# Editing a nanobody against a cyclophilin TM1367-like domain

The target was a cyclophilin TM1367-like domain-containing protein, possibly just one domain of it.

Target sequence: MSTKIKIHTASTGYVEAEIIEEKNPETSKAIIDSLPFESSASTWGEEVYFSIPVDVNEEKSQQEVEIGDCGYWPSGNCFCIFFGRTPASSGDKPVAASPVNVFGRVLGDPKVFNKVKDGETIKVEKA

Starting nanobody, numbered sequentially rather than by an antibody scheme: EVQLVESGGGVVQPGGSLRLSCVASRIDSKILLAAWYRQTPGNQRDWLATILEDGRLVYADSVKGRFTVSRDNAKNTVYLQMNSLRPEDTALYYCRDLLNRYWGQGTLVTVSS

Computed backbone of the complex, before any changes:
């Protein structure tokens, strides 16, 4: 049974995502246990990231991820949403600045996050 | 508390060079992941260059070959060397700490004859 979450900004409205526990279970548990949270969004190419009250180590981390992935970035204690190329990308896939623990994926079209502006309030809660 | 301060902006003729600096106020708060942006009035900030934690350098196509980013960890300083400047490079230039998500206040570069 997978946990569904909803992500809200004024620019996007509610966007659903699914927690995928199999790859990084400690990260997934820590994020579920800390819901709900609210933060200030930052952008970096086709990535939105924001600090969350979760402090876990690198798990089964990766730097190249898939479009739609949600990853936890230990360096910044951030929830990251990847929806396309970042400045670190050499091809079409998103590339994180340093390895992230992938813990979920956006349901529907992740390109909706192109609407998010730097500094915008972002909220995450169980769906 | 970390503060970022950009400096080195000024007026320069086309074809000229400038070196911008971005200094963090605390040595124990190293700038490991930084980016340079620029902004003209009425527009969004445009990304120019990033220096990654591992030292890799990435550049926007518009500045590749003309601008070079570097870091001096001992001085906790990030630099942007700008060569072959053009009037369209006129902008307010910002340094950003991507890890801690801080912006500097900007330094103005004007390229005109």
């Amino acid at each position: 049974m997978s946990t569904k979450i909803k992500i809200h900004t004024a620019s996007t409205g509610y966007v659903e995502a699914e927690i995928i526990e199999e790859k990084n279970p400690e990260t997934s548990k820590a994020i579920i246990d800390s819901l709900p949270f609210e933060s200030s969004a930052s952008t970096w190419g086709e990535e939105v990231y924001f600090s969350i009250p979760v402090d876990v180590n690198e798990e089964k981390s990766q730097q190249e991820v898939e479009i739609g992935d949600c990853g936890y970035w230990p360096s910044g204690n951030c929830f990251c949403i990847f929806f396309g190329r970042t400045p670190a990308s050499s091809g079409d896939k998103p590339v994180a600045a340093s390895p992230v623990n992938v813990f979920g994926r956006v349901l529907g079209d992740p390109k909706v996050f192109n609407k998010v502006k730097d500094g915008e309030t972002i909220k995450v809660e169980k769906a | 508390e970390v503060q970022l301060v950009e400096s080195g902006g000024g007026v320069v003729q086309p074809g000229g060079s400038l070196r911008l600096s971005c200094v963090a106020s605390r040595i124990d708060s190293k700038i490991l992941l930084a980016a340079w942006y620029r902004q003209t009035p009425g527009n969004q900030r445009d990304w120019l260059a990033t220096i990654l934690e591992d030292g890799r350098l990435v550049y926007a196509d518009s500045v590749k070959g003309r601008f070079t980013v570097s870091r001096d960890n001992a001085k906790n300083t990030v630099y942007l060397q700008m060569n072959s400047l053009r009037p369209e490079d006129t902008a307010l230039y910002y340094c950003r700490d991507l890890l801690n998500r801080y912006w500097g206040q900007g330094t103005l570069v004007t390229v005109s004859s």

Every structure and every effect on binding described here came from computation, not from an experiment.

## The binder's Leu52 and the target's Ser42 patch

Step 1 changed leucine 52 to tyrosine in the binder's CDR2, where the leucine had rested against the target's Trp44 and Ala97. The variant was predicted to bind much more weakly, so the starting design remained the incumbent, meaning the best design so far. No reliable binding arrangement emerged. Tyrosine is longer and more rigid than leucine, and its ring may not have suited a space shaped around a branched aliphatic side chain.

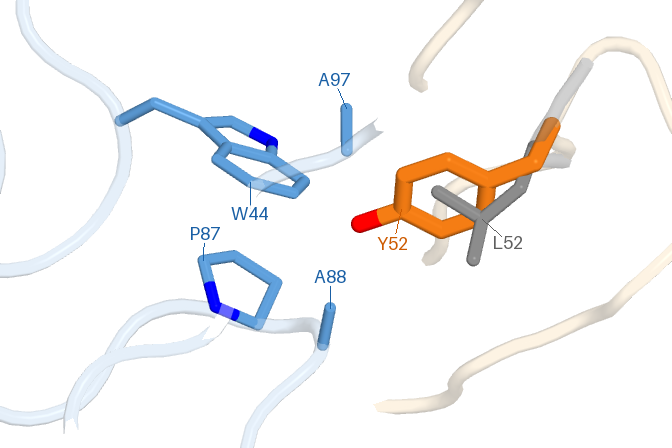
Leucine 52 to tyrosine, overlaid on the incumbent's pose near the target's Trp44, Pro87, Ala88 and Ala97, with the old side chain gray, the new one orange and target residues blue. In every panel, a dashed line is a polar contact in that particular model; only those that persist from model to model count as bonds in the text.

Step 2 changed arginine 96 to lysine in CDR3. The arginine had formed a salt bridge with the target's Asp118 and hydrogen bonds to its Ser42 and the backbone of Thr43. Predicted binding was stronger, and the lysine variant became the incumbent. Lys96 kept the salt bridge and the Ser42 bond but gave up the one to Thr43. Its compact amino group perhaps fitted between the partners more easily than arginine's broad guanidinium while supplying the same charge.

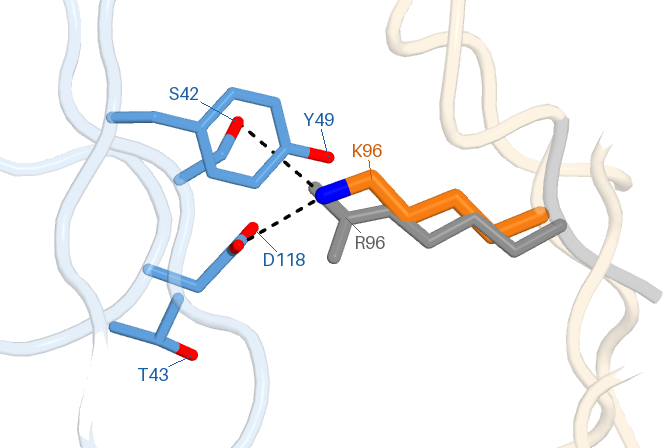
Arginine 96 to lysine, with the target's Ser42, Thr43, Tyr49 and Asp118.

In step 3 the edit was arginine 101 to glutamine, also in CDR3. This arginine had lain against the target's Tyr49 and hydrogen-bonded to its Ser51 and the backbone of Ser40. The new design was predicted to bind more tightly and took over as incumbent. Gln101 no longer reached Ser40, but it held on to Tyr49 and Ser51, and it both touched and hydrogen-bonded to Ser42. An amide can donate and accept hydrogen bonds, which probably made it a good match for the serine hydroxyls.

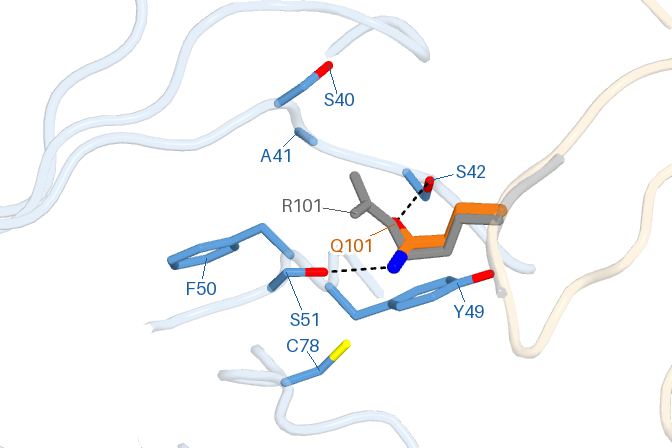
Arginine 101 to glutamine, shown with target residues including Ser40, Ser42, Tyr49 and Ser51.

Step 4 took the new glutamine 101 to threonine, replacing the side chain that linked the target's Ser42 and Ser51 alongside Tyr49. The predicted effect was strongly negative, and glutamine stayed. The complex could not be modelled with confidence. Threonine is polar too, but it is short and branches next to the backbone, so it probably lacked the reach that arginine and glutamine shared.

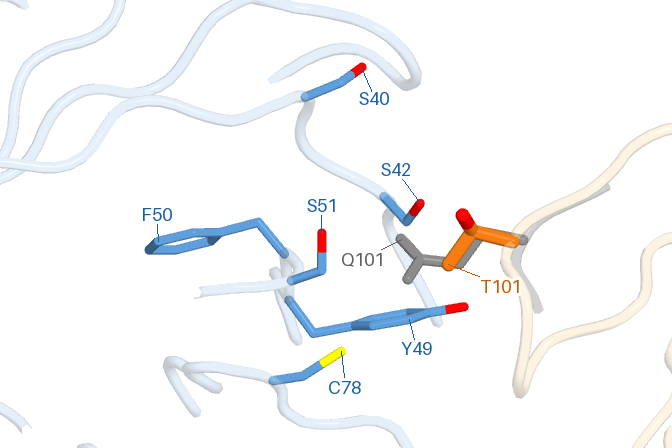
Glutamine 101 to threonine, among target residues including Ser42, Tyr49 and Ser51.

## CDR2 and the target's Trp73 patch

Step 5 changed aspartate 54 to serine, at a CDR2 position that had no consistent contact with the target. This edit was predicted to improve binding and was carried forward. The serine made no lasting contact either, so the contacts did not explain the gain. Removing a negative charge near a target rich in acidic residues may have helped, as might a change in the loop's preferred shape.

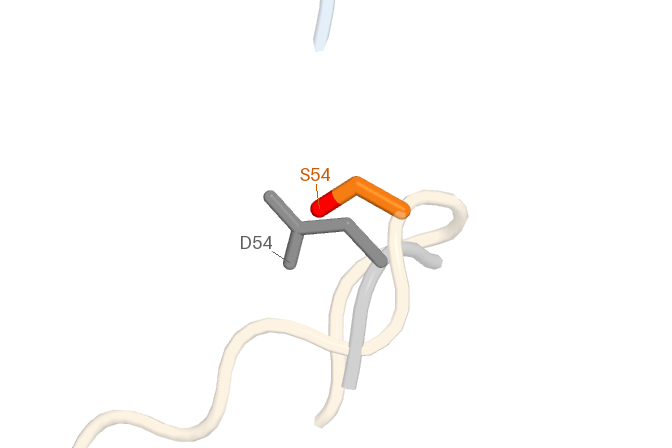
Aspartate 54 to serine, with no target residue near enough to be drawn.

For step 6, the binder's leucine 99 went to glutamine. The leucine, in CDR3, had leaned on the target's Trp73 and Ser75. Predicted binding was essentially unchanged, and the incumbent kept its leucine. Gln99 touched the same residues and added a hydrogen bond to the backbone of Ser75. That bond may only have repaid the cost of taking an amide out of water and losing some hydrophobic surface.

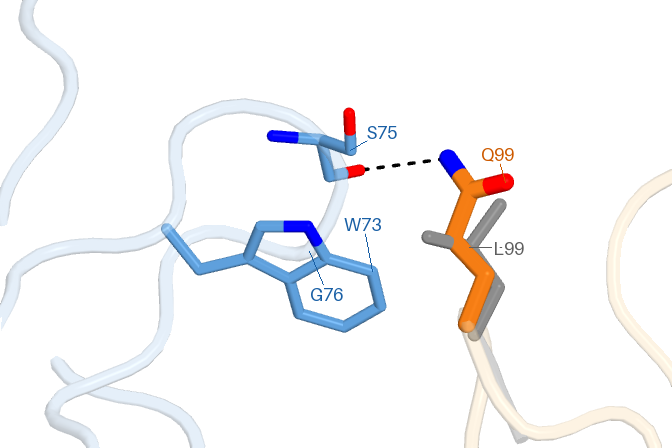
Leucine 99 to glutamine, beside the target's Trp73, Ser75 and Gly76.

Step 7 repeated leucine 52 to tyrosine, now in a binder carrying Lys96, Gln101 and Ser54. The leucine still sat against the target's Trp44 and Ala97. Once again predicted binding was far weaker, and the edit was dropped. As before, no dependable pose was found, which suggested a local problem with the ring that the edits elsewhere had not relieved.

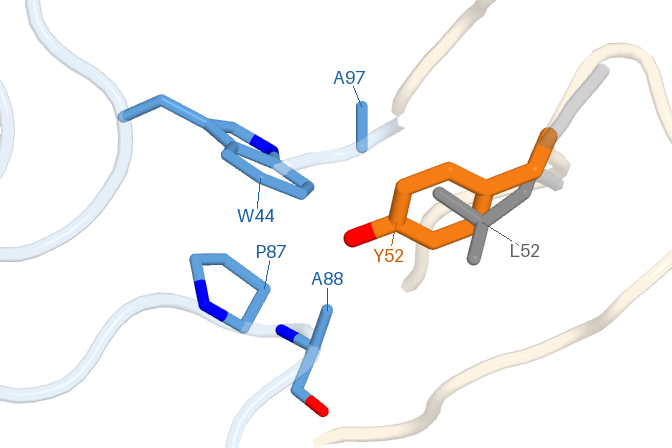
Leucine 52 to tyrosine, superimposed on the incumbent's pose with the target's Trp44, Pro87, Ala88 and Ala97.

## Around the target's Trp44, Ala88 and Asp118

Step 8 changed threonine 50 to isoleucine in CDR2, where the threonine had been in contact with the target's Trp44. The variant was predicted to bind much more weakly and was set aside. Ile50 touched both Trp44 and the target's Pro87, but the binder's Val58 lost its own contact with Pro87. The binder's Glu53 also picked up a hydrogen bond to the target's Ser98. These changes suggested that CDR2 had shifted, perhaps because of the extra bulk, the missing hydroxyl or both.

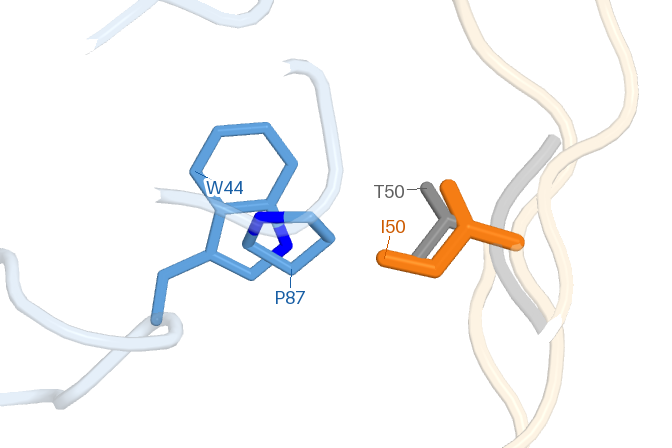
Threonine 50 to isoleucine, next to the target's Trp44 and Pro87.

Step 9 was arginine 56 to leucine. This CDR2 arginine had touched the target's Ala88 and hydrogen-bonded to its backbone. The edit was predicted to impair binding, so arginine was retained. Leu56 had no persistent contact with the target. It was probably too short to reach Ala88, and its side chain could not form a hydrogen bond in any case.

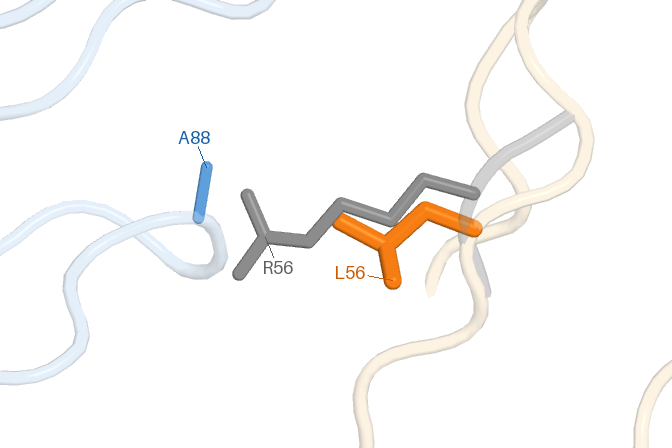
Arginine 56 to leucine, near the target's Ala88.

Step 10 changed threonine 50 to glycine, removing the side chain that met the target's Trp44. Predicted binding was weaker, though by less than with isoleucine, and the incumbent stood. Gly50 made no regular contact with the target, and the bond from the binder's Glu53 to the target's Ser98 appeared again. Glycine likely left a gap beside the indole ring and loosened the backbone. Like isoleucine, it also lacked threonine's hydroxyl.

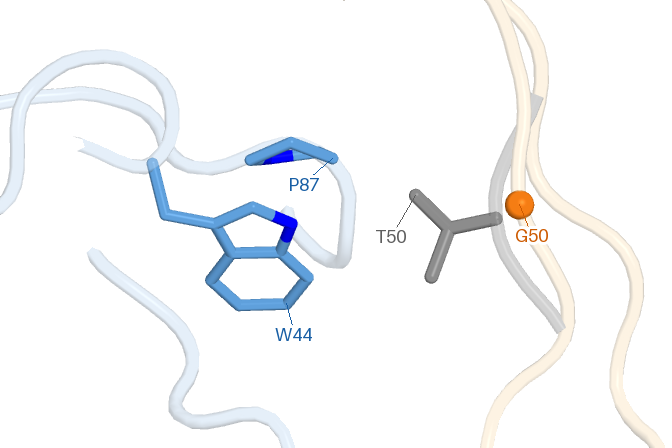
Threonine 50 to glycine, with the target's Trp44 and Pro87.

In step 11, the binder's lysine 96 went to serine. The lysine had paired with the target's Asp118 and hydrogen-bonded to its Ser42. The predicted effect was heavily negative, and lysine stayed. No trustworthy model of the complex resulted. Since both arginine and lysine had supported a bound pose, the likely requirement was a positive charge on a side chain long enough to reach Asp118, and serine offered neither the charge nor the length.

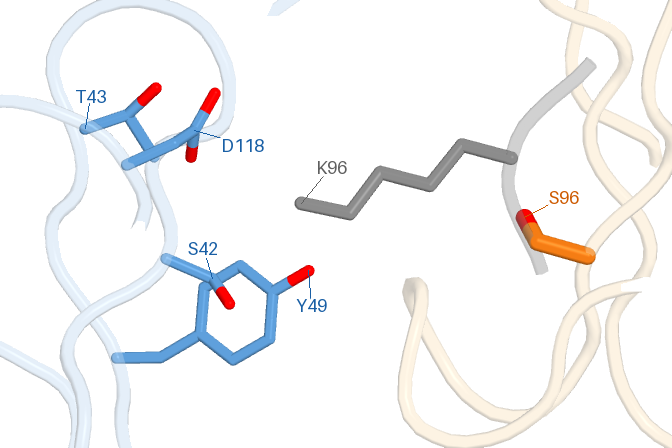
Lysine 96 to serine, with the target's Ser42, Thr43, Tyr49 and Asp118.

Step 12 changed the binder's leucine 52 to glycine, taking away the side chain that spanned the target's Trp44 and Ala97. This design was predicted to bind far more weakly and was not kept. Its placement on the target was uncertain, as it had been with tyrosine. Together, these variants suggested a hydrophobic space of fairly exact size, which glycine left empty and tyrosine could not fit.

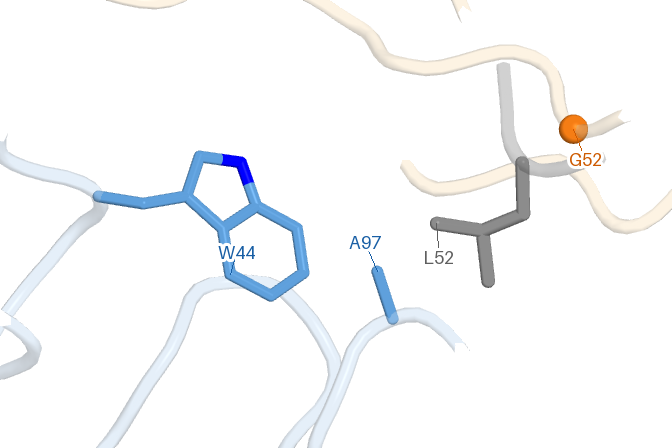
Leucine 52 to glycine, facing the target's Trp44 and Ala97.

## Nonpolar surfaces from the target's Pro87 to Trp73

Step 13 changed valine 58 to leucine in CDR2, where the valine had touched only the target's Pro87. Predicted binding was stronger, making this the new incumbent. Leu58 kept Pro87 and extended to the target's Trp44 and Ala88, while the binder's Arg56 lost its hydrogen bond to the Ala88 backbone. The longer side chain probably covered enough additional nonpolar surface to outweigh that loss.

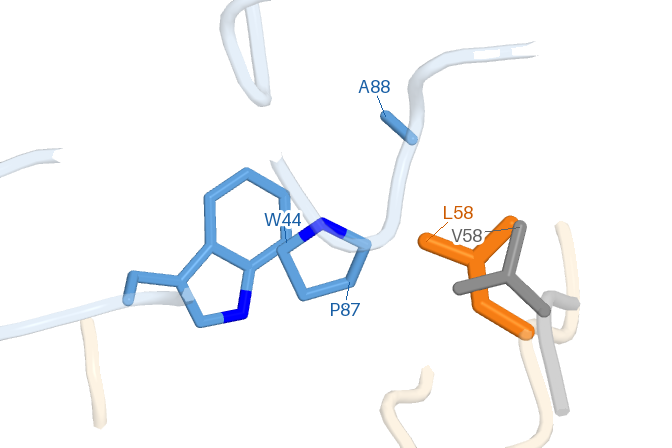
Valine 58 to leucine, with the target's Trp44, Pro87 and Ala88.

Step 14 took the binder's leucine 98 to isoleucine. This CDR3 residue had pressed against the target's Trp44 and used its backbone to hydrogen-bond with the target's Tyr49. The edit was predicted to impair binding and was discarded. Ile98 retained both interactions, so the contacts alone gave no explanation. Isoleucine branches closer to the backbone, which may have strained the loop or given a poorer fit against the ring.

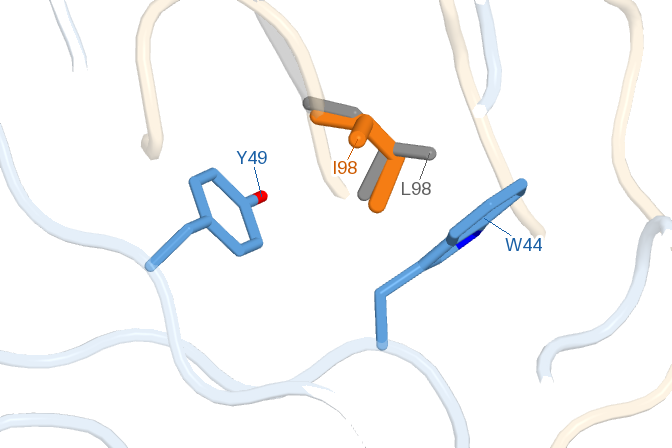
Leucine 98 to isoleucine, beside the target's Trp44 and Tyr49.

Step 15 changed the binder's leucine 99 to aspartate, at the position touching the target's Trp73 and Ser75. Predicted binding was much weaker, and leucine remained. Asp99 still touched Trp73 but lost Ser75. Further along the binder, Gln101 no longer rested against the target's Ser42, and the framework residue Trp103 lost its contact and hydrogen bond with the target's Asp118. Glutamine had been tolerated here, so polarity alone was an unlikely cause. More plausibly, a short, charged side chain sat poorly against the indole and disturbed the rest of CDR3.

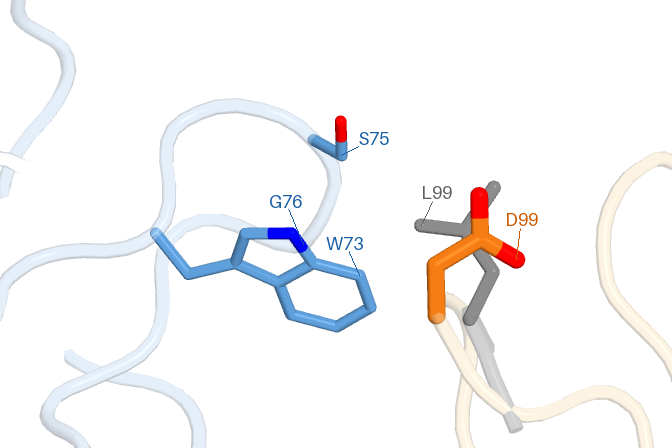
Leucine 99 to aspartate, with the target's Trp73, Ser75 and Gly76.

Step 16 was threonine 50 to valine. In this incumbent, the threonine both touched the target's Trp44 and hydrogen-bonded to it. The variant was predicted to bind more weakly, so threonine was kept. Val50 only grazed Trp44, and the binder's Leu58 lost contact with the target's Pro87. The binder's Glu53 gained hydrogen bonds to the target's Ser75 and Ser98, and its Arg56 regained the bond to the Ala88 backbone, but these did not compensate. Valine is nearly threonine's shape with a methyl in place of the hydroxyl, so this comparison pointed to the hydroxyl, which every replacement at this position had lacked.

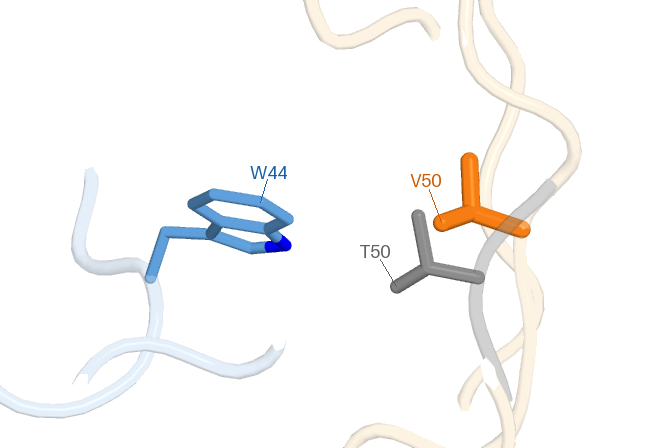
Threonine 50 to valine, against the target's Trp44.

Step 17 changed leucine 33 to aspartate in CDR1, where the leucine had lain against the target's Trp73. The predicted effect was sharply negative, and the incumbent was unchanged. The modelling did not settle on a convincing complex. A carboxylate here probably traded a hydrophobic contact for a charge partly shielded from water, echoing the result with aspartate at position 99.

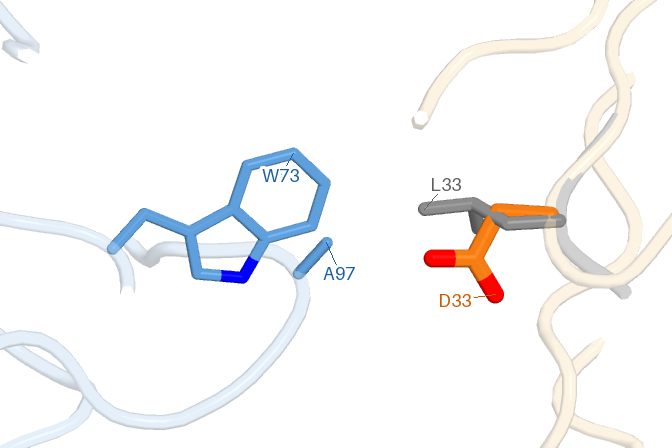
Leucine 33 to aspartate, laid over the incumbent's pose with the target's Trp73 and Ala97.

## The whole interface

The best design overall came from step 13. It combined arginine 96 to lysine, arginine 101 to glutamine, aspartate 54 to serine and valine 58 to leucine. It was predicted to bind much more tightly than the starting nanobody, and its interface was modelled with confidence.

Final sequence: EVQLVESGGGVVQPGGSLRLSCVASRIDSKILLAAWYRQTPGNQRDWLATILESGRLLYADSVKGRFTVSRDNAKNTVYLQMNSLRPEDTALYYCKDLLNQYWGQGTLVTVSS

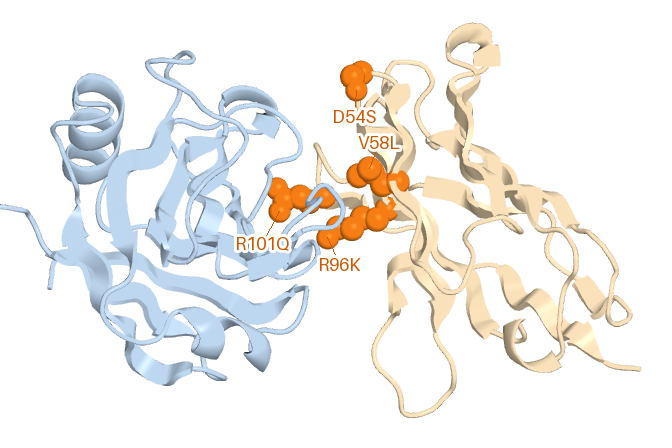
The whole final complex, with the target pale blue, the binder pale orange and the side chains that differ from the start as orange spheres.

The predictions favored closely fitted leucines around the target's tryptophans. The binder's Leu52, Leu58 and Leu98 met Trp44, with Leu58 also covering the target's Pro87 and Ala88 and the framework's Trp47 joining it at Pro87. The binder's Leu33 and Leu99 met Trp73, although glutamine served about as well at 99. At binder position 50, the preference was for threonine, small and able to hydrogen-bond to Trp44.

On the polar side, the predictions favored lysine at binder position 96 for the target's Asp118 and Ser42, and glutamine at 101 for its Ser42, Ser51 and Tyr49. The binder's Trp103 also engaged Asp118. In CDR2, serine was preferred to aspartate at 54, and arginine to leucine at 56, though the latter was tested only before Leu58 was introduced.

The edits to avoid, by these predictions, were aspartate beside the target's Trp73 and, along the binder, short side chains at 96 or 101, tyrosine or glycine at 52, isoleucine at 98, and loss of the hydroxyl at 50. Extra hydrogen bonds were a poor guide by themselves, as several variants gained them without any improvement in predicted binding.